# Designing a minibinder against a MaoC-like domain

The target, a MaoC-like domain-containing protein from Myxococcota, poses a mixed chemical problem. Its site combines a strand with backbone groups available for hydrogen bonding, nonpolar surfaces built from aromatic and small residues, and several arginines. A binder has to cover the greasy parts while compensating the polar groups it takes away from water.

Target sequence: MPIPDDFEQESLYAPSQWYVHDVLEIDRDGDRVVALIDTNRIGELVEAQRPWPGHEPHLPGAVAIQVTGTLGNLHALYVLGLKASEGWVGYGTHVRDARFRKMGRIGPPIHATLTATRKRQMQGVWFVNYRFVFEQDGEPVYESEQTAAWRRHPGAAS

Starting minibinder, 65 residues: SDEELAKITFQDIFDLQYIDKKKASKLFTEYMKYLKRNGEWDDDEDPNAEYVVVPFGDPSLYLLN

Computed backbone of the complex, before any changes:
């Protein structure tokens, strides 16, 4: 399924920095987002990899990190209803248990899953705990737990 | 002090992030500790957890945390 058209209007990053090429699931009741990384469409961060022996084409760690942001943005918009056009912005606050379990390969797609394991509102701010699991060929390549705060910027209320 | 922490909000901390990122992260951590010791934050196993405040999705989360 293509990425919804209004995500481009509301996303924190332009499409070139999403590194997500399809959205497979948005489960509002389960707070779950599943997306696809087409490893053949990553672009310069793969194309710049030099072919030294033992330096095979691989998923850049920076791309995995950026995709956690894209997934969180999809969840914020489509599960929590937080629109950037209404002044909502997010902050990363904590990461733990970040592990690159296996080197991601170029070729097979990666299924990237966010689950919001906890969400709460305090002082008008949404606090969200995430679990991320990225898989390729049924094997985990990246996982982490992260937290974020989403607040409405007061200057955007015009 | 707890008296000063009782007077601030998360919005004050997030606004500070645009001026002094390190100070905002330190204040956020102290405010979270304050909320936890006053029973206003009930989900964290680590009362001494250290936090940052970085733009969402920014990889500096991994370097500063």
């Amino acid at each position: 399924m293509p990425i919804p058209d209004d995500f481009e209007q509301e996303s924190l990053y332009a499409p070139s920095q999403w590194y997500v090429h399809d959205v497979l699931e948005i489960d509002r009741d389960g707070d779950r987002v599943v997306a696809l990384i087409d490893t053949n469409r990553i672009g310069e961060l793969v194309e710049a990899q030099r072919p030294w022996p033992g330096h095979e084409p691989h998923l850049p760690g920076a791309v995995a990190i950026q995709v956690t942001g894209t997934l969180g943005n999809l969840h914020a918009l489509y599960v929590l209803g937080l629109k950037a056009s209404e002044g909502w912005v997010g902050y990363g606050t904590h990461v733990r248990d970040a592990r690159f379990r296996k080197m991601g390969r170029i070729g097979p797609p990666i299924h990237a899953t966010l689950t919001a394991t906890r969400k709460r509102q305090m002082q008008g701010v949404w606090f969200v705990n995430y679990r991320f699991v990225f898989e390729q060929d049924g094997e985990p390549v990246y996982e982490s737990e992260q937290t974020a705060a989403w607040r409405r910027h007061p200057g955007a209320a015009s | 002090s707890d008296e000063e922490l009782a007077k601030i909000t998360f919005q004050d901390i997030f606004d500070l992030q645009y001026i002094d990122k390190k100070k905002a992260s330190k204040l956020f951590t102290e405010y979270m500790k304050y909320l936890k010791r006053n029973g206003e934050w009930d989900d964290d196993e680590d009362p001494n957890a250290e936090y940052v405040v970085v733009p969402f999705g920014d990889p500096s989360l991994y370097l500063l945390n």

Nothing here is measured; every structure and outcome is a computed prediction. Each round alters the parent sequence, meaning the best design so far. Residues belong to the binder unless marked as the target's.

## Round 1: S1G/A49V

S1G/A49V is expected to help, and both replacements enter the parent sequence. A49 has no persistent partner, whereas the larger V49 reaches from its loop to target H94. Position 1 stays off the interface. The added nonpolar contact plausibly explains the gain, although it is not tested alone, and L35 loosens from target M122 while E50 loses a backbone hydrogen bond to target H94.

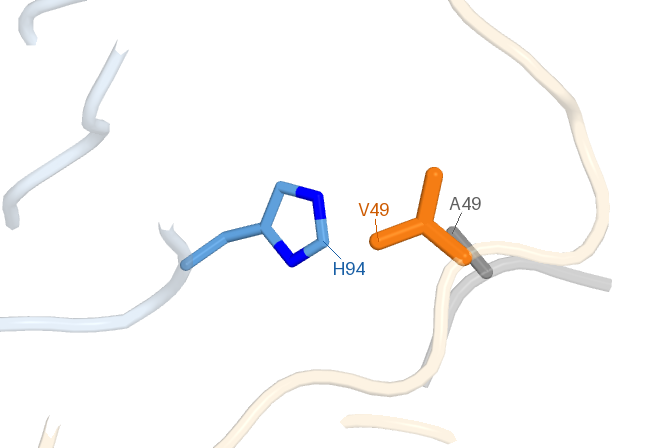
A49V beside target H94, with the old side chain gray, the new one orange and the target blue. Dashes in these pictures mark polar contacts in a single prediction; only those that persist from model to model count as bonds in the text.

## Round 2: F10L/Y62I

With F10L/Y62I, predicted affinity is much lower. In helix 2, L10 keeps the phenylalanine's contacts and adds target V125. In helix 4, I62 still meets target I65 and V95, but gives up target A98 and the hydrogen bonds to target Y142 and Q146. The missing tyrosine, with its reach and hydroxyl, looks the likelier cause.

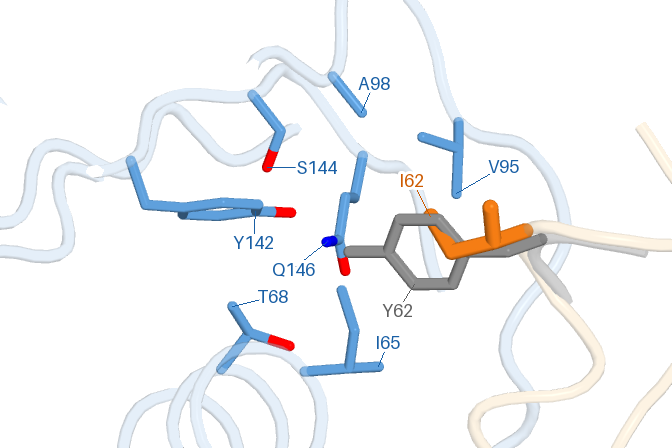
Y62I among target I65, V95, A98, Y142 and Q146.

## Round 3: L35Q/E40Q

L35Q/E40Q makes a poorer predicted binder. Q35, in helix 3, rests against target M122, which the leucine only grazes, and loop position 40 stays peripheral. These contacts do not explain the decline.

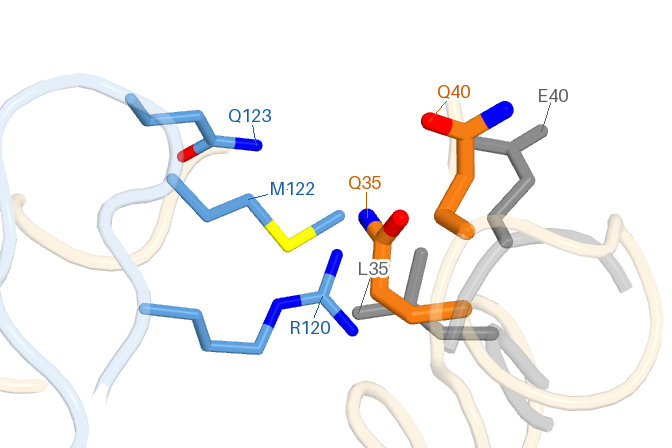
L35Q/E40Q near target R120, M122 and Q123.

## Round 4: D42I/G57P

D42I/G57P is expected to hurt badly, and the variant cannot be placed reliably on the target. Both original loop residues make only glancing contact. Isoleucine removes a negative charge near target R118 and R120, while proline restricts a backbone that glycine leaves flexible; either could be responsible.

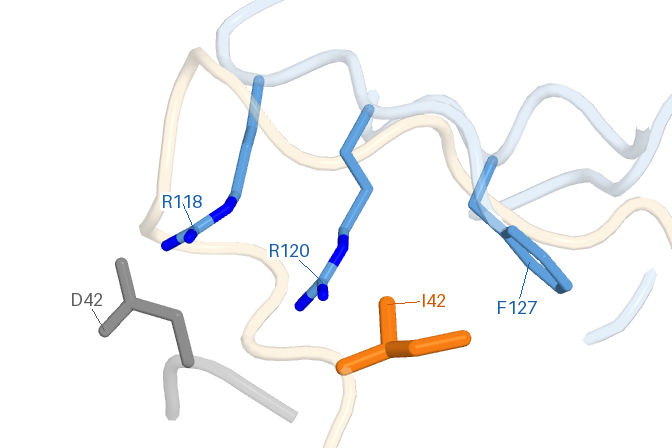
D42I, superimposed on the parent's pose, near target R118, R120 and F127.

## Round 5: Y18I/E50N

The modelled interaction gets much weaker with Y18I/E50N. Y18 lies against target H153, but I18 finds no lasting partner, and Q11 and D15 let go of target R151. N50 gains a backbone hydrogen bond to target H94, apparently too little to offset the loosening along helix 2.

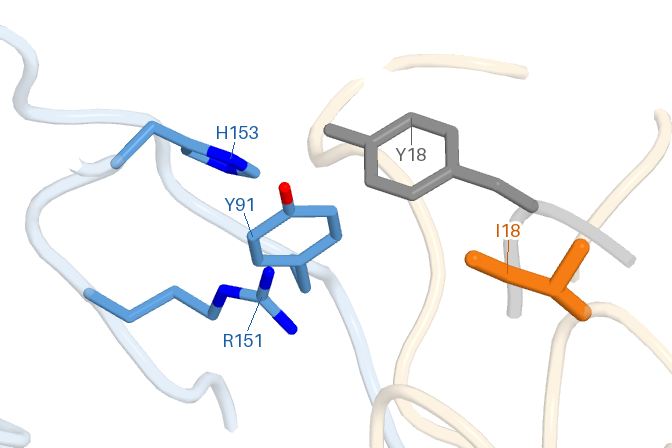
Y18I with target Y91, R151 and H153.

## Round 6: E50Y/L61V

E50Y/L61V gives a far poorer predicted binder, with no dependable binding geometry. In the parent, E50 skims target H94, while L61 in helix 4 covers target G92 through V95. A shorter valine may cover that strand poorly, or the bulky tyrosine may disturb the loop.

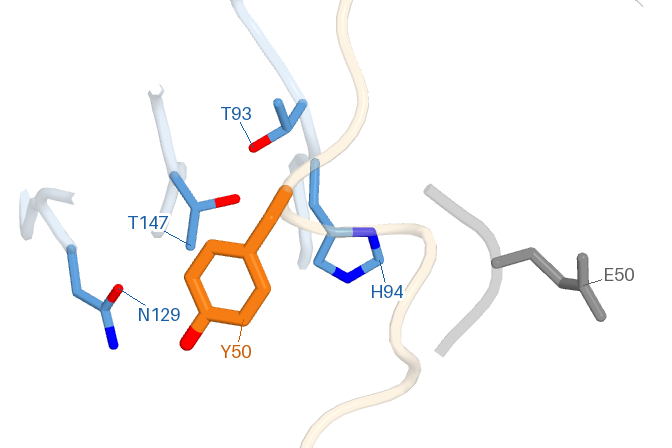
E50Y, overlaid on the parent's pose, near target T93, H94, N129 and T147.

## Round 7: D42Y/F56S

Predicted affinity falls steeply with D42Y/F56S, and the binder's placement becomes uncertain. Serine removes a loop ring that nestles among target G69, G72, Y91 and W150. That loss is tempting to blame, but this variant also shares with round 4 the removal of D42's charge near the target arginines.

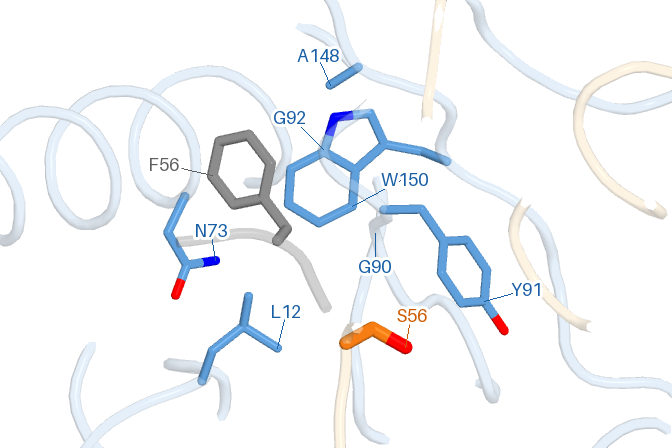
F56S, placed on the parent's pose, among target L12, Y91, A148 and W150.

## Round 8: W41Q/V53H

W41Q/V53H weakens the modelled interaction greatly, leaving no trustworthy complex to inspect. In the parent's long loop, W41 spreads over target R120, M122 and F127, and V53 touches target Y91. Both replacements put polar groups where hydrophobic packing was, a plausible cost that cannot be divided between them.

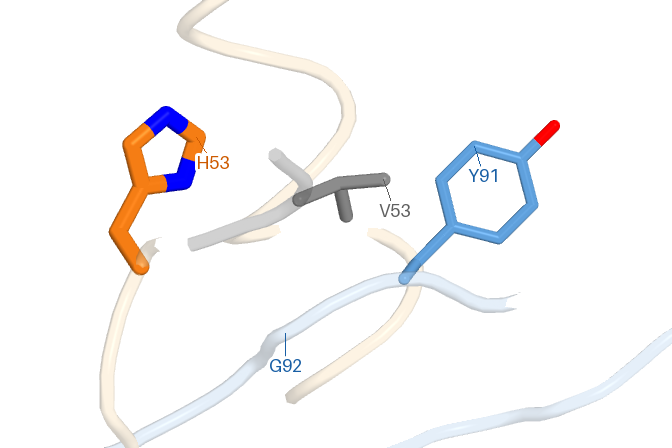
V53H, superimposed on the parent's pose, beside target Y91 and G92.

## Round 9: Q11N/S60R

Predicted affinity is higher with Q11N/S60R, which becomes the parent sequence. The shorter N11 loses glutamine's hydrogen bond and packing with target R151, and position 60 has no stable contact before or after. Elsewhere, L35 regains target M122 and E40 forms a backbone hydrogen bond to target R120. The benefit may be indirect, since the replaced residues' own contacts do not account for it.

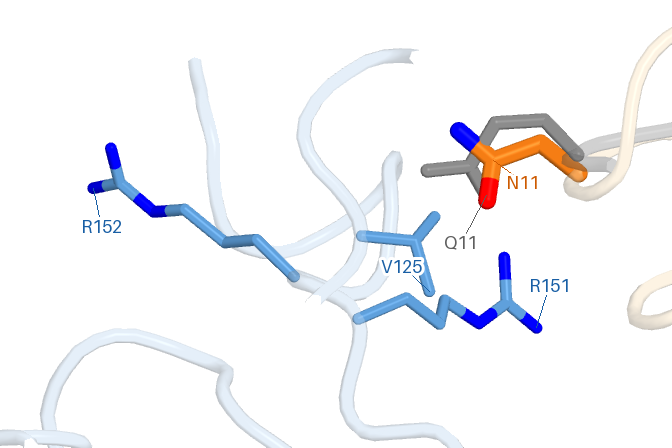
Q11N near target V125, R151 and R152.

## Round 10: Y18R/F56D

Y18R/F56D leaves predicted affinity about the same and is not kept. R18 loses the hydrogen bond to target Y91 and only brushes target H153. D56 abandons most of the ring's contacts and lies against target L12 and Y13, but preserves the backbone hydrogen bond to target G90. New packing by P55 on target Y91 and P59 on target I65 and Q66 may explain this surprising tolerance.

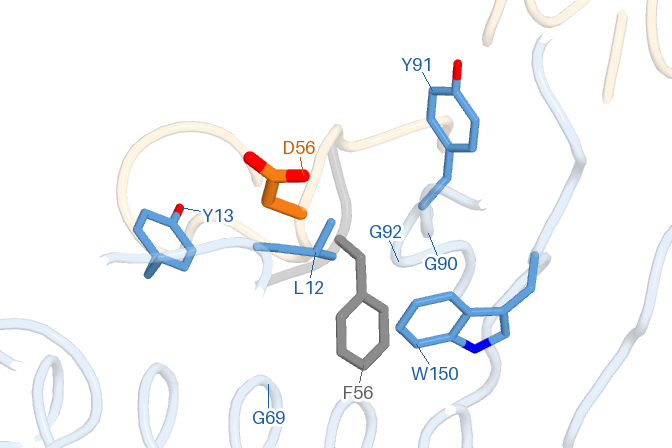
F56D with target L12, Y13, G90, Y91 and W150.

## Round 11: Q17Y/N48D

The modelled interaction gets stronger with Q17Y/N48D, and both replacements are carried forward. Where Q17 hardly reaches target Y91, Y17 sets an aromatic ring against it. Along the same helix, N11 now hydrogen-bonds to target Q123 and R151, and F14 adds a backbone bond to that arginine. Position 48 remains unengaged, so a better-seated helix 2 is the likelier explanation.

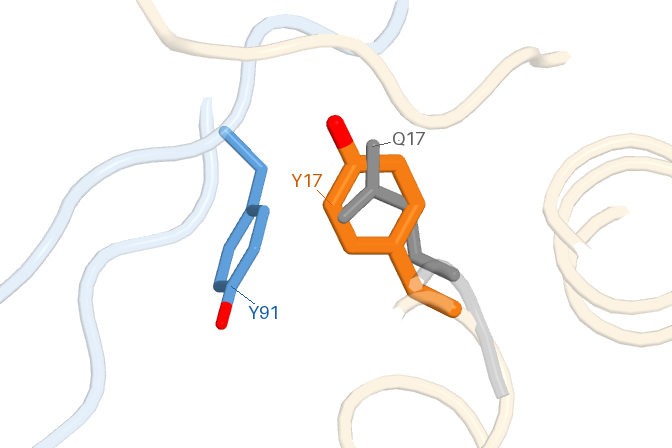
Q17Y beside target Y91.

## Round 12: Y31H/Y62E

Y31H/Y62E is expected to hurt. In helix 3, the shorter H31 loses tyrosine's hydrogen bond to target Q123. E62 retains target I65, V95 and the bond to target Y142, but loses target A98 and Q146. Placing a carboxylate beside nonpolar side chains may add a desolvation cost.

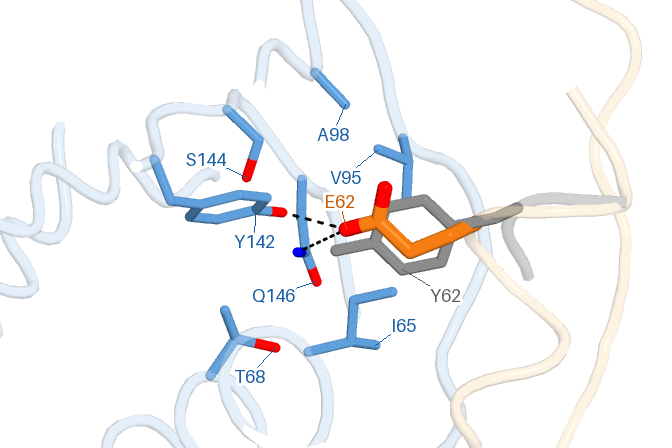
Y62E among target I65, V95, A98, Y142 and Q146.

## Round 13: Y31L/L61F

Y31L/L61F lowers predicted affinity. Leucine at 31 has no hydroxyl to offer target Q123. F61 keeps target H94, V95 and Q146 but leaves target G92 and T93, suggesting that a flat ring follows this strand less well than leucine. Either loss could matter.

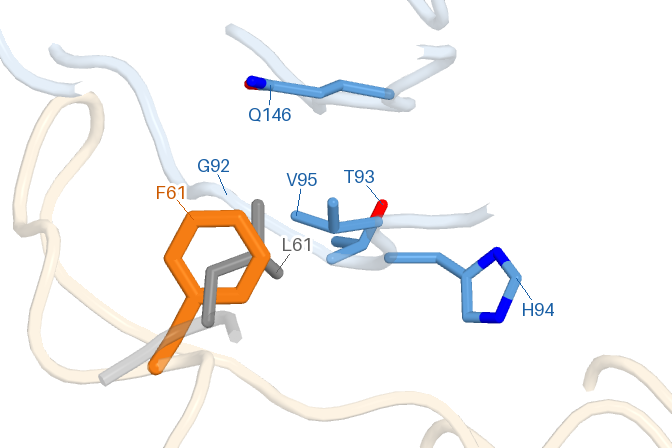
L61F against target G92 through V95 and Q146.

## Round 14: V54I/Y62T

V54I/Y62T is a poorer predicted binder than the parent. In the loop, I54 keeps its backbone pairing with target G92 but no longer packs there. The small T62 forfeits tyrosine's packing and hydrogen bonds, merely grazing target Y13 and Q66. N11 and F14 also lose hydrogen bonds, so the cost may be spread across the interface.

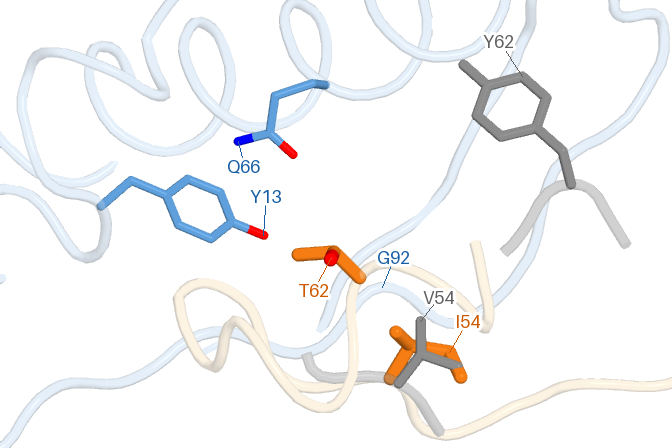
V54I/Y62T near target Y13, Q66 and G92, with the parent binder laid onto the new pose.

## Round 15: E40F/F56Y

E40F/F56Y is expected to make little difference, and the parent sequence stands. Y56 preserves phenylalanine's contacts and adds a hydrogen bond to the backbone of target T68, while F40 stays at the margin. The new bond may only repay the cost of taking the hydroxyl out of water.

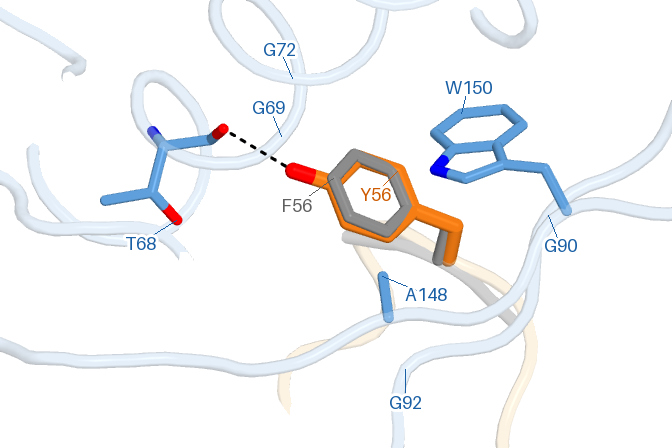
F56Y among target T68, G69, G72, A148 and W150.

## Round 16: V52W/P55Q

With V52W/P55Q, predicted affinity drops sharply and no convincing placement emerges. The parent's V52 packs against target T93 and pairs with its backbone, while P55 lightly contacts the same strand. Tryptophan may be too bulky for that close approach, and losing proline may make the loop less ordered.

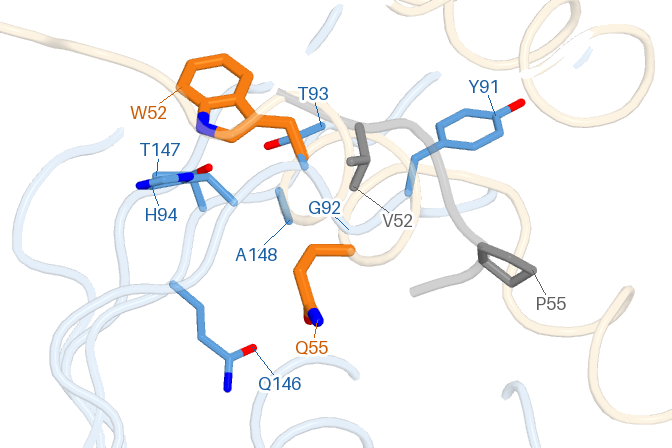
V52W/P55Q, overlaid on the parent's pose, along target Y91 through H94.

## Round 17: V54E/F56Y

The modelled interaction gets weaker with V54E/F56Y. Y56 sits much as it does in the neutral round 15, which points toward V54E. Like isoleucine, glutamate keeps the backbone bond to target G92 but loses valine's packing there, suggesting a preference for a compact side chain.

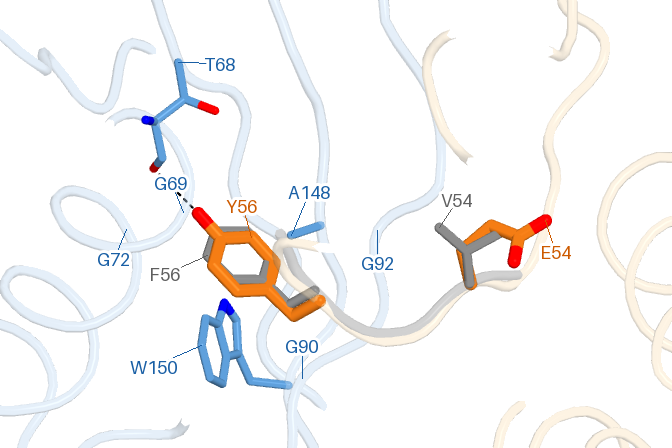
V54E/F56Y with target T68, G90, G92 and W150.

## Round 18: F14W/Y62D

F14W/Y62D is expected to hurt severely. W14 covers the same target residues as phenylalanine but loses the backbone bond to target R151, and D15's salt bridge to that arginine goes too. The short, charged D62 holds none of tyrosine's contacts. Disruption at both helix 2 and helix 4 probably contributes.

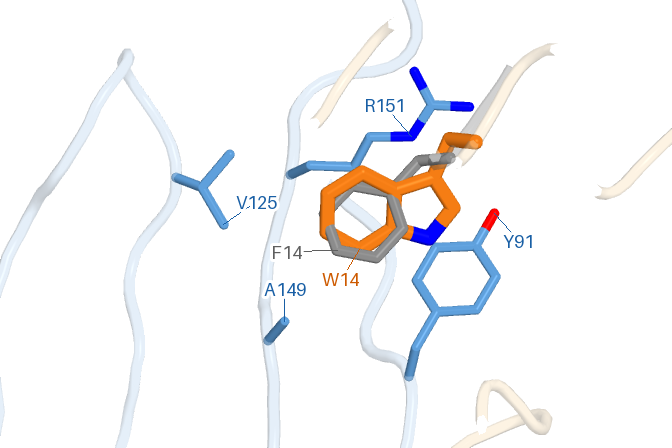
F14W among target Y91, V125, A149 and R151.

## Round 19: D43Q/F56S

Predicted affinity is lower with D43Q/F56S. In the loop, neutral Q43 loses aspartate's salt bridge and packing with target R118. S56 trades the ring's broad packing for target L12 and Y13, keeping its backbone bond. Because D56 does likewise without a net penalty in round 10, the lost salt bridge is a reasonable suspect, though hydrogen bonds from N11 and F14 also disappear.

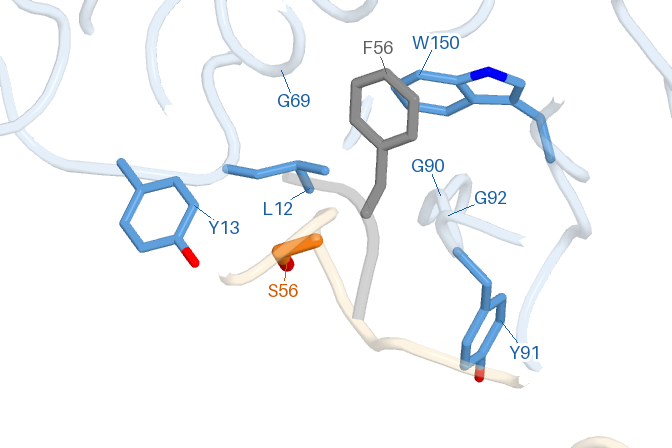
F56S with target L12, Y13, G90, Y91 and W150.

## The resulting design

The best design comes from round 11. It carries S1G/Q11N/Q17Y/N48D/A49V/S60R and is a far better predicted binder than the start, with a confidently modelled interface.

Final sequence: GDEELAKITFNDIFDLYYIDKKKASKLFTEYMKYLKRNGEWDDDEDPDVEYVVVPFGDPRLYLLN

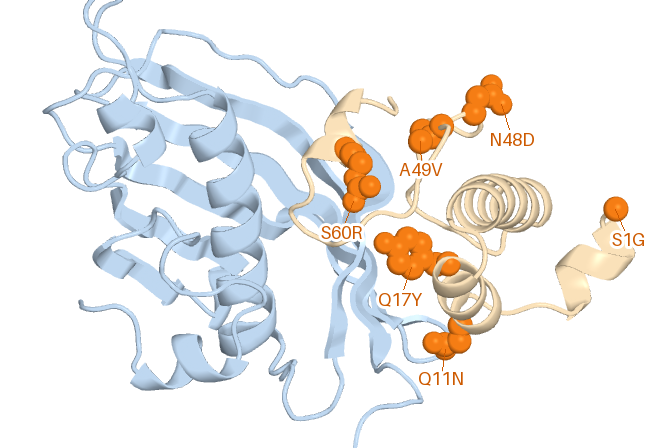
The final complex, with the target pale blue, the binder pale orange and side chains that differ from the start as orange spheres.

## What this target wants

The predictions favor a loop that follows the target's strand, with compact valines at 52 and 54 pairing with the backbone of target T93 and G92, and V49 and V53 adding nonpolar contact. In helix 4, they favor leucine at 61 and tyrosine at 62, whose ring and hydroxyl serve a partly greasy, partly polar surface. Position 56 packs extensively as phenylalanine or tyrosine, yet appears more tolerant than its contacts suggest.

Elsewhere, the favored design uses aromatics at 10, 14, 17 and 41 to cover the surface around target Y91, M122 and F127, and Y31 to hydrogen-bond to target Q123. Aspartates at 15, 42 and 43 meet target R151, R120 and R118, respectively.

Because replacements come in pairs, individual preferences remain inferences. On that footing, the predictions argue against removing the loop's aspartates at 42 and 43, crowding the strand-pairing valines, making its hydrophobic contacts at 41 and 53 polar, or exchanging the tyrosines at 31 and 62 for shorter side chains.